Q: The target is "universal stress protein in QAH/OAS sulfhydrylase 3'region-like" from Liolophura japonica, possibly one domain of it: MAGQPTSGRTILVAIDGSQNSDNAFTWVLGNIFREGDNVVCVHSAEYKISSGFSDAVAISNMMKEEQERVGNLIAKYAQALKQNGVKGKSIKMEGMKAGEAIVQAAKDESAQIIVTGTRGLGTIRRTIIGSVSDYVVHHATCPVIIYRE

The starting nanobody, numbered sequentially along its chain, is: QVQLQESGGGLVMTGGSLRLSCAVSGRTRNIFMTAWFRQAPGKEREFVSGMRWRTDDTYSADSVKDRFTISRDKTKNTVYLQMNSLKPEDTAVYYCAAQELNLKPSSFGPEEFKYWGQGTQVTVSS

Predicted starting complex, target first:
């Protein structure tokens, strides 16, 4: 087994299903990515169910729909990596807040760059860094790119 | 911005061969796929053959898949279309086109391609 040592960087890209995260991904491939790099797409899956649940069928359907949405998102990015000839994977993180999940995934994957968006407002607002991106900037141990479009 | 320049067209007899070239320049890192299209007089522009920029996967229309081969010289950023066993119905202006990076499944309609060359005429006589 005379393979070369692994020398590429690992770039972690936070994804959430929005157009902004899709654009961040293609921007990374066109502007940051180098031959040999590994790209890990990460989604933080949060299942927040309001207090006051009274219908087990409604809760079960809501959870199933959310699991399908997340599964489709993970699969979409796995396909995008394959179609662009990019090494890497698309993963889901559960059981923690989104900023914590991104930082933990970066540690788990030994990421050398984290790319995250400015999502957090849901309206047309300029230049406001969301709470997730703010957490990542303050807790990451590698360079962070905040993609804004 | 990506620029595309075709060459290699001309007059050839039925059964002959031609090789078209497409020189690709500019921000080639943004390319997802390059493709050849053709347009005969009075007809719509149609897909002929395409190649993924990073993976070299190839695709060809059924009407040409046994006769035409797309390839690329990675050191020159040049895409080729080798056309063998040419027929009069292959007469057309041939265009090189490029599609930007995207997350969509492969699609070969001309509307999916942002960059176009000016075309090169291929004429197959009997």
């Amino acid at each position: 087994m005379a393979g070369q040592p692994t020398s590429g960087r690992t770039i972690l890209v936070a994804i959430d299903g929005s157009q902004n995260s899709d654009n961040a991904f293609t921007w990374v491939l066109g502007n940051i990515f180098r031959e040999g790099d590994n790209v890990v797409c990460v989604h933080s899956a949060e299942y927040k169910i309001s207090s006051g649940f009274s219908d087990a069928v409604a809760i079960s359907n809501m959870m199933k729909e959310e699991q399908e949405r997340v599964g489709n998102l993970i699969a979409k990015y796995a396909q995008a990596l394959k179609q662009n000839g990019v090494k890497g994977k698309s993963i889901k993180m559960e059981g923690m807040k989104a900023g914590e999940a991104i930082v933990q995934a970066a540690k788990d994957e030994s990421a050398q760059i984290i790319v995250t968006g400015t999502r957090g407002l849901g309206t047309i607002r300029r230049t406001i860094i969301g709470s997730v991106s703010d957490y990542v900037v303050h807790h990451a141990t590698c360079p962070v790119i905040i993609y804004r479009e | 911005q990506v620029q595309l320049q075709e060459s290699g067209g001309g007059l050839v007899m039925t059964g002959g061969s031609l090789r078209l070239s497409c020189a690709v320049s500019g921000r080639t890192r943004n390319i997802f796929m390059t493709a050849w299209f053709r347009q005969a007089p009075g007809k719509e522009r149609e897909f002929v053959s395409g190649m993924r920029w990073r993976t070299d996967d190839t695709y060809s229309a059924d009407s040409v898949k046994d006769r035409f081969t797309i390839s690329r010289d990675k050191t020159k950023n040049t895409v080729y279309l080798q056309m063998n066993s040419l027929k009069p119905e292959d007469t057309a202006v041939y265009y090189c086109a490029a599609q930007e990076l995207n997350l969509k499944p492969s699609s070969f309609g001309p509307e999916e391609f942002k960059y176009w060359g000016q075309g090169t005429q291929v004429t197959v006589s009997s």

Where do they meet?

A: The target offers helical residues Asp22, Phe25, Thr26, Leu29, Gly30, Lys76, Tyr77, Ala80, Gln83 and Asn84, with nearby Asn31, Phe33 and Gly85. The nanobody uses CDR1 (positions 27–32 here), CDR2 (52 and 54) and CDR3 (101–106). All structures and outcomes here are computed, not measured.

Q: Taking that design as the baseline, what does Arg29Asn + Phe32Leu + Asn102Thr + Leu103Val do?

A: Arg29 hydrogen-bonds to the target's Gly30 and Phe33 backbone, Phe32 lies against its Gln83 and Asn84, and Asn102 grazes its Thr26 and Asn84. Leu103 sits among target Asp22, Phe25, Lys76, Tyr77 and Ala80. The variant ranks higher and becomes the baseline. Asn29 rests on target Gly30, Leu32 and Val103 keep their predecessors' partners, and the backbone of Thr102, Lys104 and Ser106 bonds to target Gln83. Smaller side chains may let CDR3 settle closer.

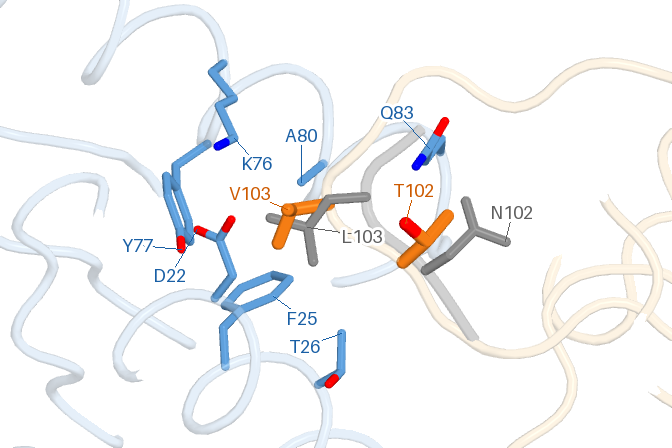
Leu103Val and Asn102Thr near target Phe25, Tyr77 and Gln83, with old side chains gray, new ones orange and target residues blue. Each close-up shows one of several predicted models, with close polar atoms joined by dashes; only those that persist from model to model count as bonds in the text.

Q: And Arg27Ile + Asn29Met?

A: Arg27 hydrogen-bonds to target Gly30 and Asn31, while Asn29 touches Gly30. This pair is predicted to be deleterious. Met29 keeps that contact, but Ile27, whose side chain cannot hydrogen-bond, loses its hold, a plausible cost.

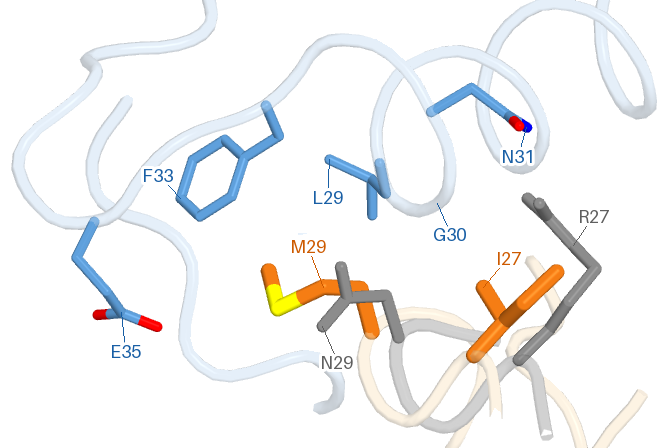
Asn29Met and Arg27Ile beside target Gly30, Asn31 and Phe33.

Q: What about Asn29Asp + Asn30Gly + Leu32Ile + Ser106Pro?

A: Both asparagines adjoin target Gly30, Leu32 meets target Gln83 and Asn84, and Ser106 bonds to Gln83 through its backbone. The variant ranks lower. Asp29 and Ile32 keep their partners, while position 30 loses touch. Pro106 merely leans on Gln83; proline lacks a backbone NH, which may contribute.

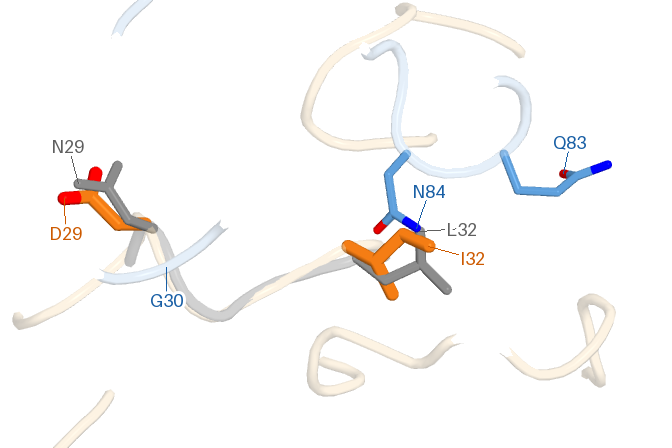
Leu32Ile and Asn29Asp with target Gly30, Gln83 and Asn84.

Q: How does Arg52Tyr + Leu101Val + Ser106Ala fare?

A: Arg52 and Ser106 hydrogen-bond to target Gln83, and Leu101 covers target Thr26 and Leu29. The changes are predicted to stabilize the complex and are carried forward. Tyr52 only brushes Gln83, Ala106 keeps the backbone bond, and Val101 adds target Asn84. Asn29 gains a bond to target Phe33's backbone, while Arg54 trades its bond to target Leu29 for contact with Gly85. Compact valine may fit better, though its effect is not isolated.

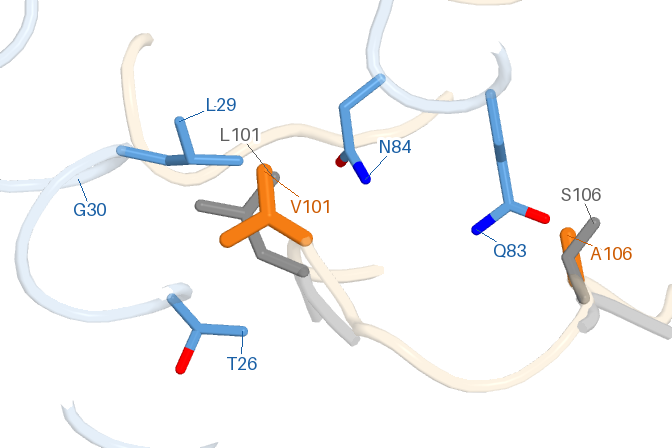
Leu101Val and Ser106Ala near target Thr26, Leu29, Gln83 and Asn84.

Q: Next, Asn29Lys + Thr102Val + Pro105Ile?

A: Asn29 holds target Gly30 and Phe33, Thr102's backbone now bonds to target Asn84, and Pro105 skims Gln83. The variant ranks far lower. Ile105 reaches target Gln79, but the bonds from 29 and 102 vanish, and Val101 and Val103 lose target Leu29 and Ala80, respectively. CDR3 apparently shifts out of place.

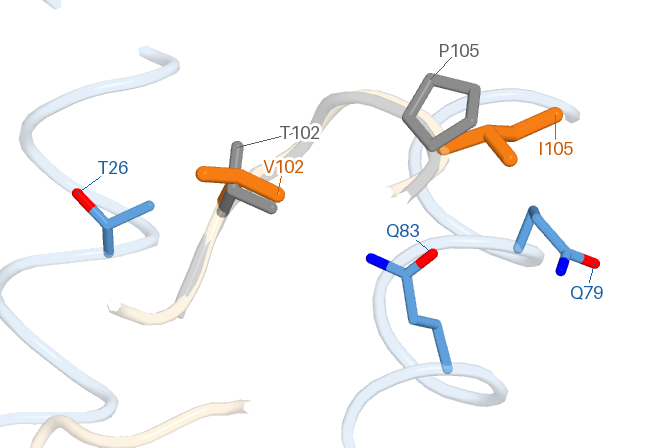
Thr102Val and Pro105Ile with target Thr26, Gln79 and Gln83.

Q: And Asn29Asp + Arg54Lys + Val103Tyr?

A: Asn29 bonds to target Phe33, Arg54 lies across target Phe33, Asn84 and Gly85, and Val103 occupies the pocket by target Phe25 and Tyr77. These changes are predicted to diminish binding sharply. No reliable arrangement emerges, so crowding by tyrosine is only a guess.

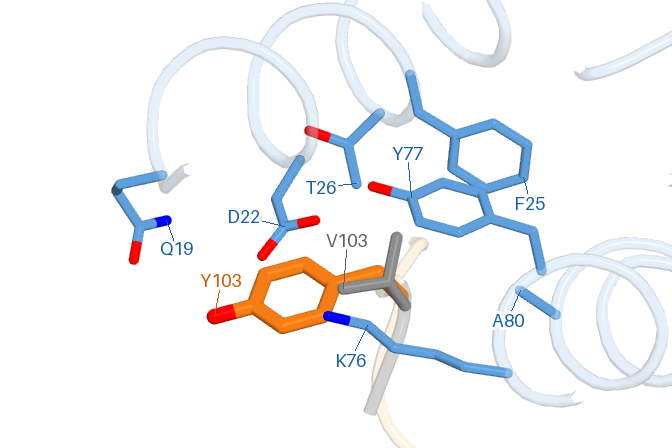
Val103Tyr among target Asp22, Phe25, Lys76 and Tyr77.

Q: What of Asn29Arg + Val101Pro + Val103Leu?

A: Asn29 holds target Gly30 and Phe33, Val101 spans target Thr26, Leu29 and Asn84, and Val103 fills its pocket. The result ranks much lower. Arg29 turns to target Asn31, and Leu103 adds Thr26, but Pro101 retains only Leu29. Proline may distort the loop.

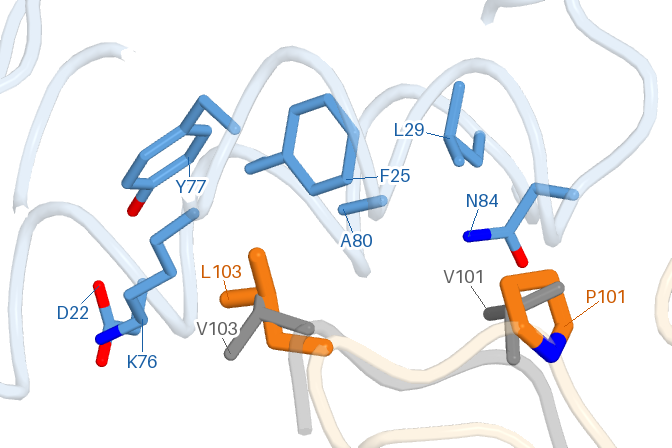
Val103Leu and Val101Pro near target Phe25, Leu29 and Tyr77.

Q: How about Tyr52Pro + Val101Asp?

A: Tyr52 hardly reaches target Gln83, whereas Val101 sits on target Thr26, Leu29 and Asn84. The pair is predicted to be strongly deleterious. Pro52 makes no lasting contact, Asp101 keeps only Leu29, and Asn29 loses its bond to target Phe33. A charge probably suits that partly hydrophobic patch poorly, and proline could disturb CDR2.

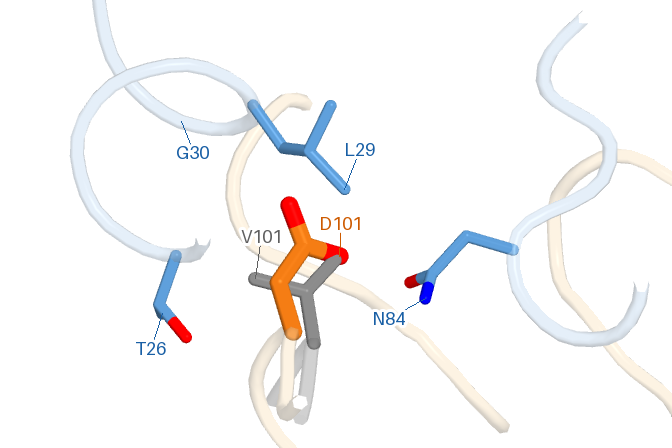
Val101Asp with target Thr26, Leu29 and Asn84.

Q: And Asn29Trp + Pro105Thr?

A: Asn29 lies on target Gly30 and bonds to Phe33, while Pro105 skims target Gln83. The model predicts a greatly destabilized complex. Thr105 stays peripheral, Trp29 only grazes target Leu29 and Gly30, and Val101 loses Leu29. The large ring seems ill suited to nestling against backbone.

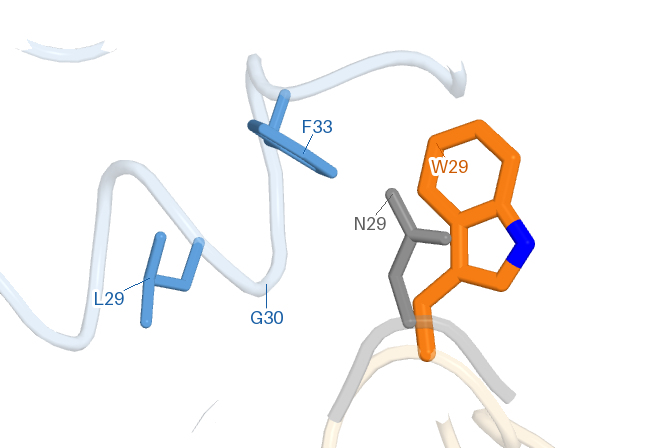
Asn29Trp beside target Leu29, Gly30 and Phe33.

Q: What happens with Arg27Leu + Asn29Phe + Arg54Gly + Ala106Ser?

A: Arg27, Asn29 and Ala106 hydrogen-bond to target Asn31, Phe33 and Gln83, respectively, and Arg54 covers target Phe33, Asn84 and Gly85. The variant ranks far lower, with no trustworthy placement. Stripping polar groups from CDR1 while removing Arg54's side chain may cost too many anchors.

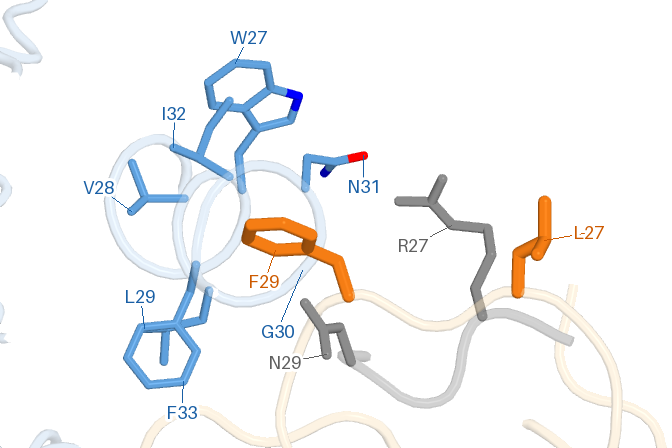
Asn29Phe and Arg27Leu, laid onto the baseline's pose, near target Gly30, Asn31 and Phe33.

Q: Then Arg27Tyr + Leu32Asn + Val101Ile + Pro105Asp?

A: Arg27 bonds to target Asn31, Leu32 and Val101 both touch target Asn84, and Pro105 brushes Gln83. Predicted binding diminishes greatly. Tyr27 scarcely meets Asn31, Asn32 bonds to Gln83's backbone, Ile101 loses Asn84, and Asp105 reaches target Gln79. Asn29 abandons target Gly30 and Phe33 for Asn31, suggesting the new contacts come with a poorer fit.

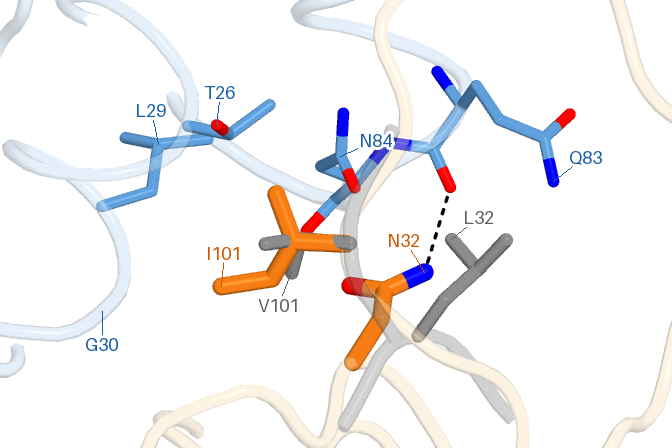
Val101Ile and Leu32Asn near target Leu29, Gln83 and Asn84.

Q: What about the reversions Asn29Arg + Thr102Asn?

A: Asn29 holds target Gly30 and Phe33, and Thr102's backbone bonds to target Asn84. This ranks much lower. Both hydrogen bonds survive, and Asn102 adds one to Gln83, but Arg29 leans on target Asn31 instead of Gly30. Arg54 loses target Gly85 and Val101 loses target Leu29, so looser packing may outweigh the added bond.

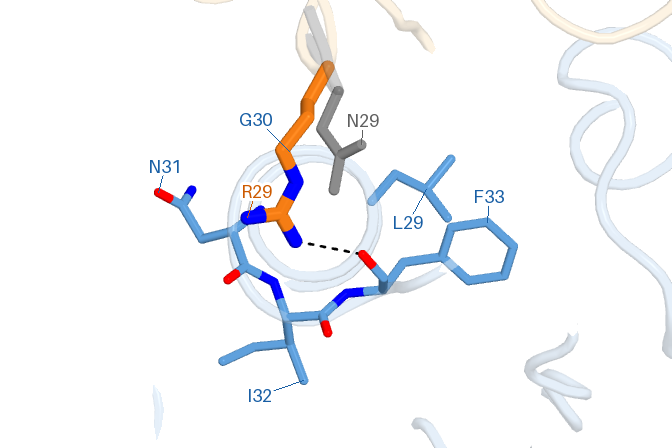
Asn29Arg with target Gly30, Asn31 and Phe33.

Q: And Arg27Asn + Leu32Ile?

A: Arg27 bonds to target Asn31, and Leu32 rests against target Gln83 and Asn84. The pair is predicted to be deleterious. Asn27 bonds to target Gly30's backbone instead, and Ile32 keeps the same partners. The contacts do not explain the drop.

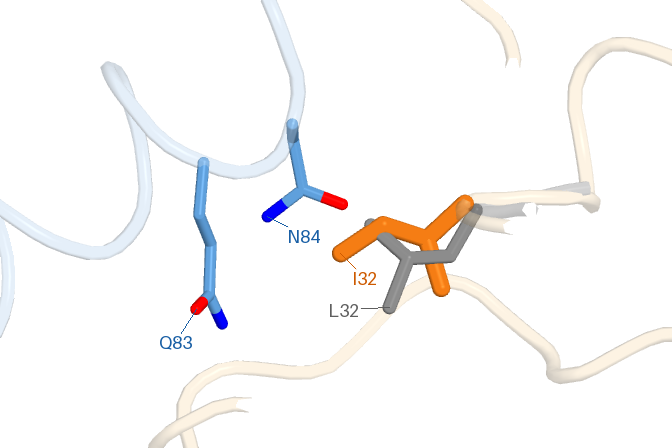
Leu32Ile against target Gln83 and Asn84.

Q: How does Leu32Tyr + Ala106Leu do?

A: Leu32 touches target Gln83 and Asn84, and Ala106's backbone bonds to Gln83. The changes are predicted to destabilize the complex markedly. Tyr32 gains a bond to Gln83, but Leu106 loses its own. Arg54 and Val101 leave Asn84, and Asn29's bond to target Phe33 breaks. Added bulk may pry the loops away.

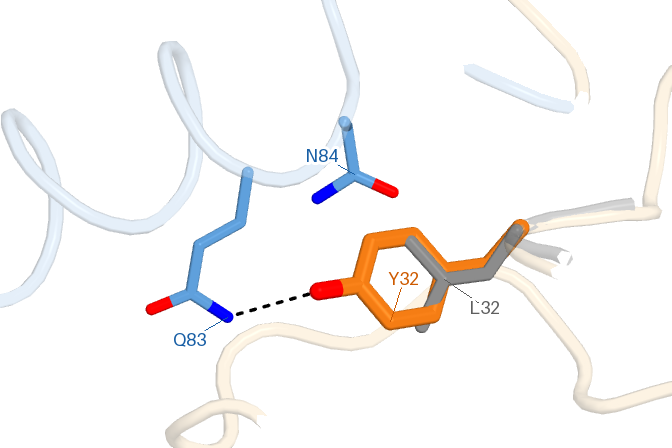
Leu32Tyr beside target Gln83 and Asn84.

Q: And Arg27Glu + Asn30Ser + Tyr52Asn?

A: Arg27 bonds to target Asn31, while Asn30 and Tyr52 graze target Gly30 and Gln83, respectively. The variant ranks lower. Ser30 stays marginal and Asn52 bonds to Gln83's backbone, but Glu27 disengages and Asn29 loses target Gly30 and Phe33. CDR1's weakened grip is a likely cause.

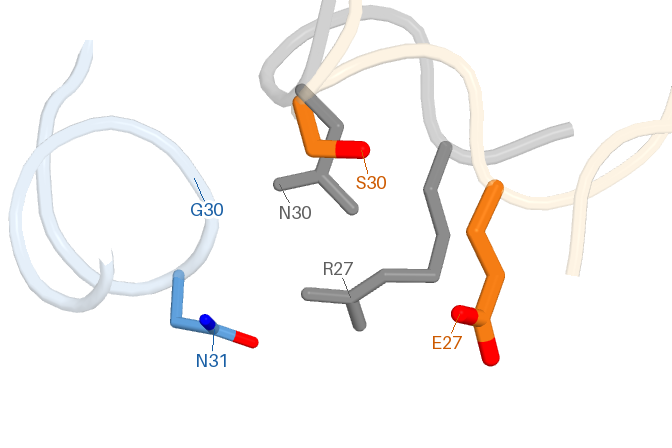
Arg27Glu and Asn30Ser near target Gly30 and Asn31.

Q: What about Arg27Asn + Asn30Leu?

A: Arg27 bonds to target Asn31, and Asn30 skims target Gly30. This pair is predicted to boost binding and becomes the baseline. Asn27 bonds to Gly30's backbone, Leu30 makes only slight contact, and Arg54 gains a bond to target Asn84's backbone. Since Arg27Asn ranks lower alongside Leu32Ile, the accompanying change evidently matters, perhaps by shaping CDR1.

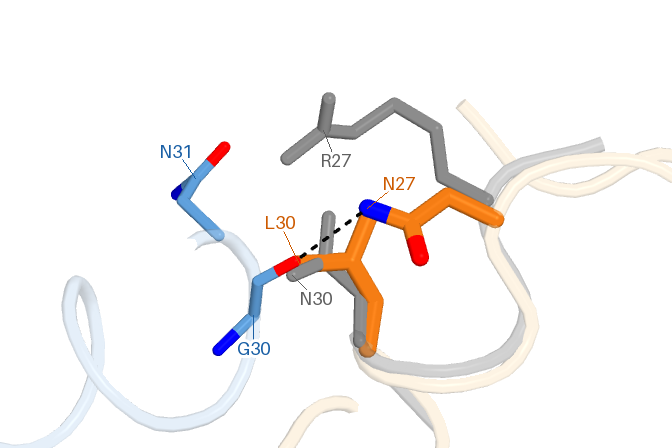
Arg27Asn and Asn30Leu with target Gly30 and Asn31.

Q: Which design is best overall?

A: That last one, which ranks far above the start and has a confidently predicted interface: QVQLQESGGGLVMTGGSLRLSCAVSGNTNLILMTAWFRQAPGKEREFVSGMYWRTDDTYSADSVKDRFTISRDKTKNTVYLQMNSLKPEDTAVYYCAAQEVTVKPASFGPEEFKYWGQGTQVTVSS

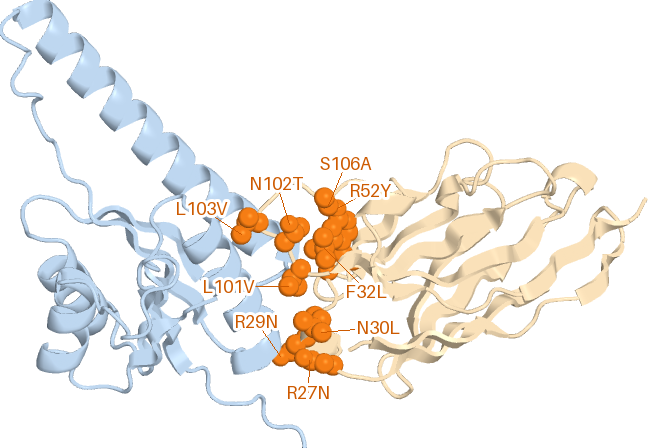
The final complex, target pale blue and nanobody pale orange, with side chains that differ from the start as orange spheres.

Q: What does this target want from a binder?

A: The predictions favor compact hydrophobic side chains in CDR3: Val101 over target Thr26, Leu29 and Asn84, and Val103 in the pocket by target Phe25, Tyr77 and Ala80. They favor backbone hydrogen bonds from Thr102, Lys104 and a small residue at 106 to target Gln83 and Asn84. In CDR1 they favor small polar asparagines at 27 and 29, bonding to the target's Gly30 and Phe33 backbone, and leucine at 32. Arg54's long side chain covers target Phe33, Asn84 and Gly85.

They disfavor bulk at 29, 32, 103 and 106, proline or a negative charge at 101, and replacing Arg54 or Pro105. Every variant combines changes, so these preferences remain inferences.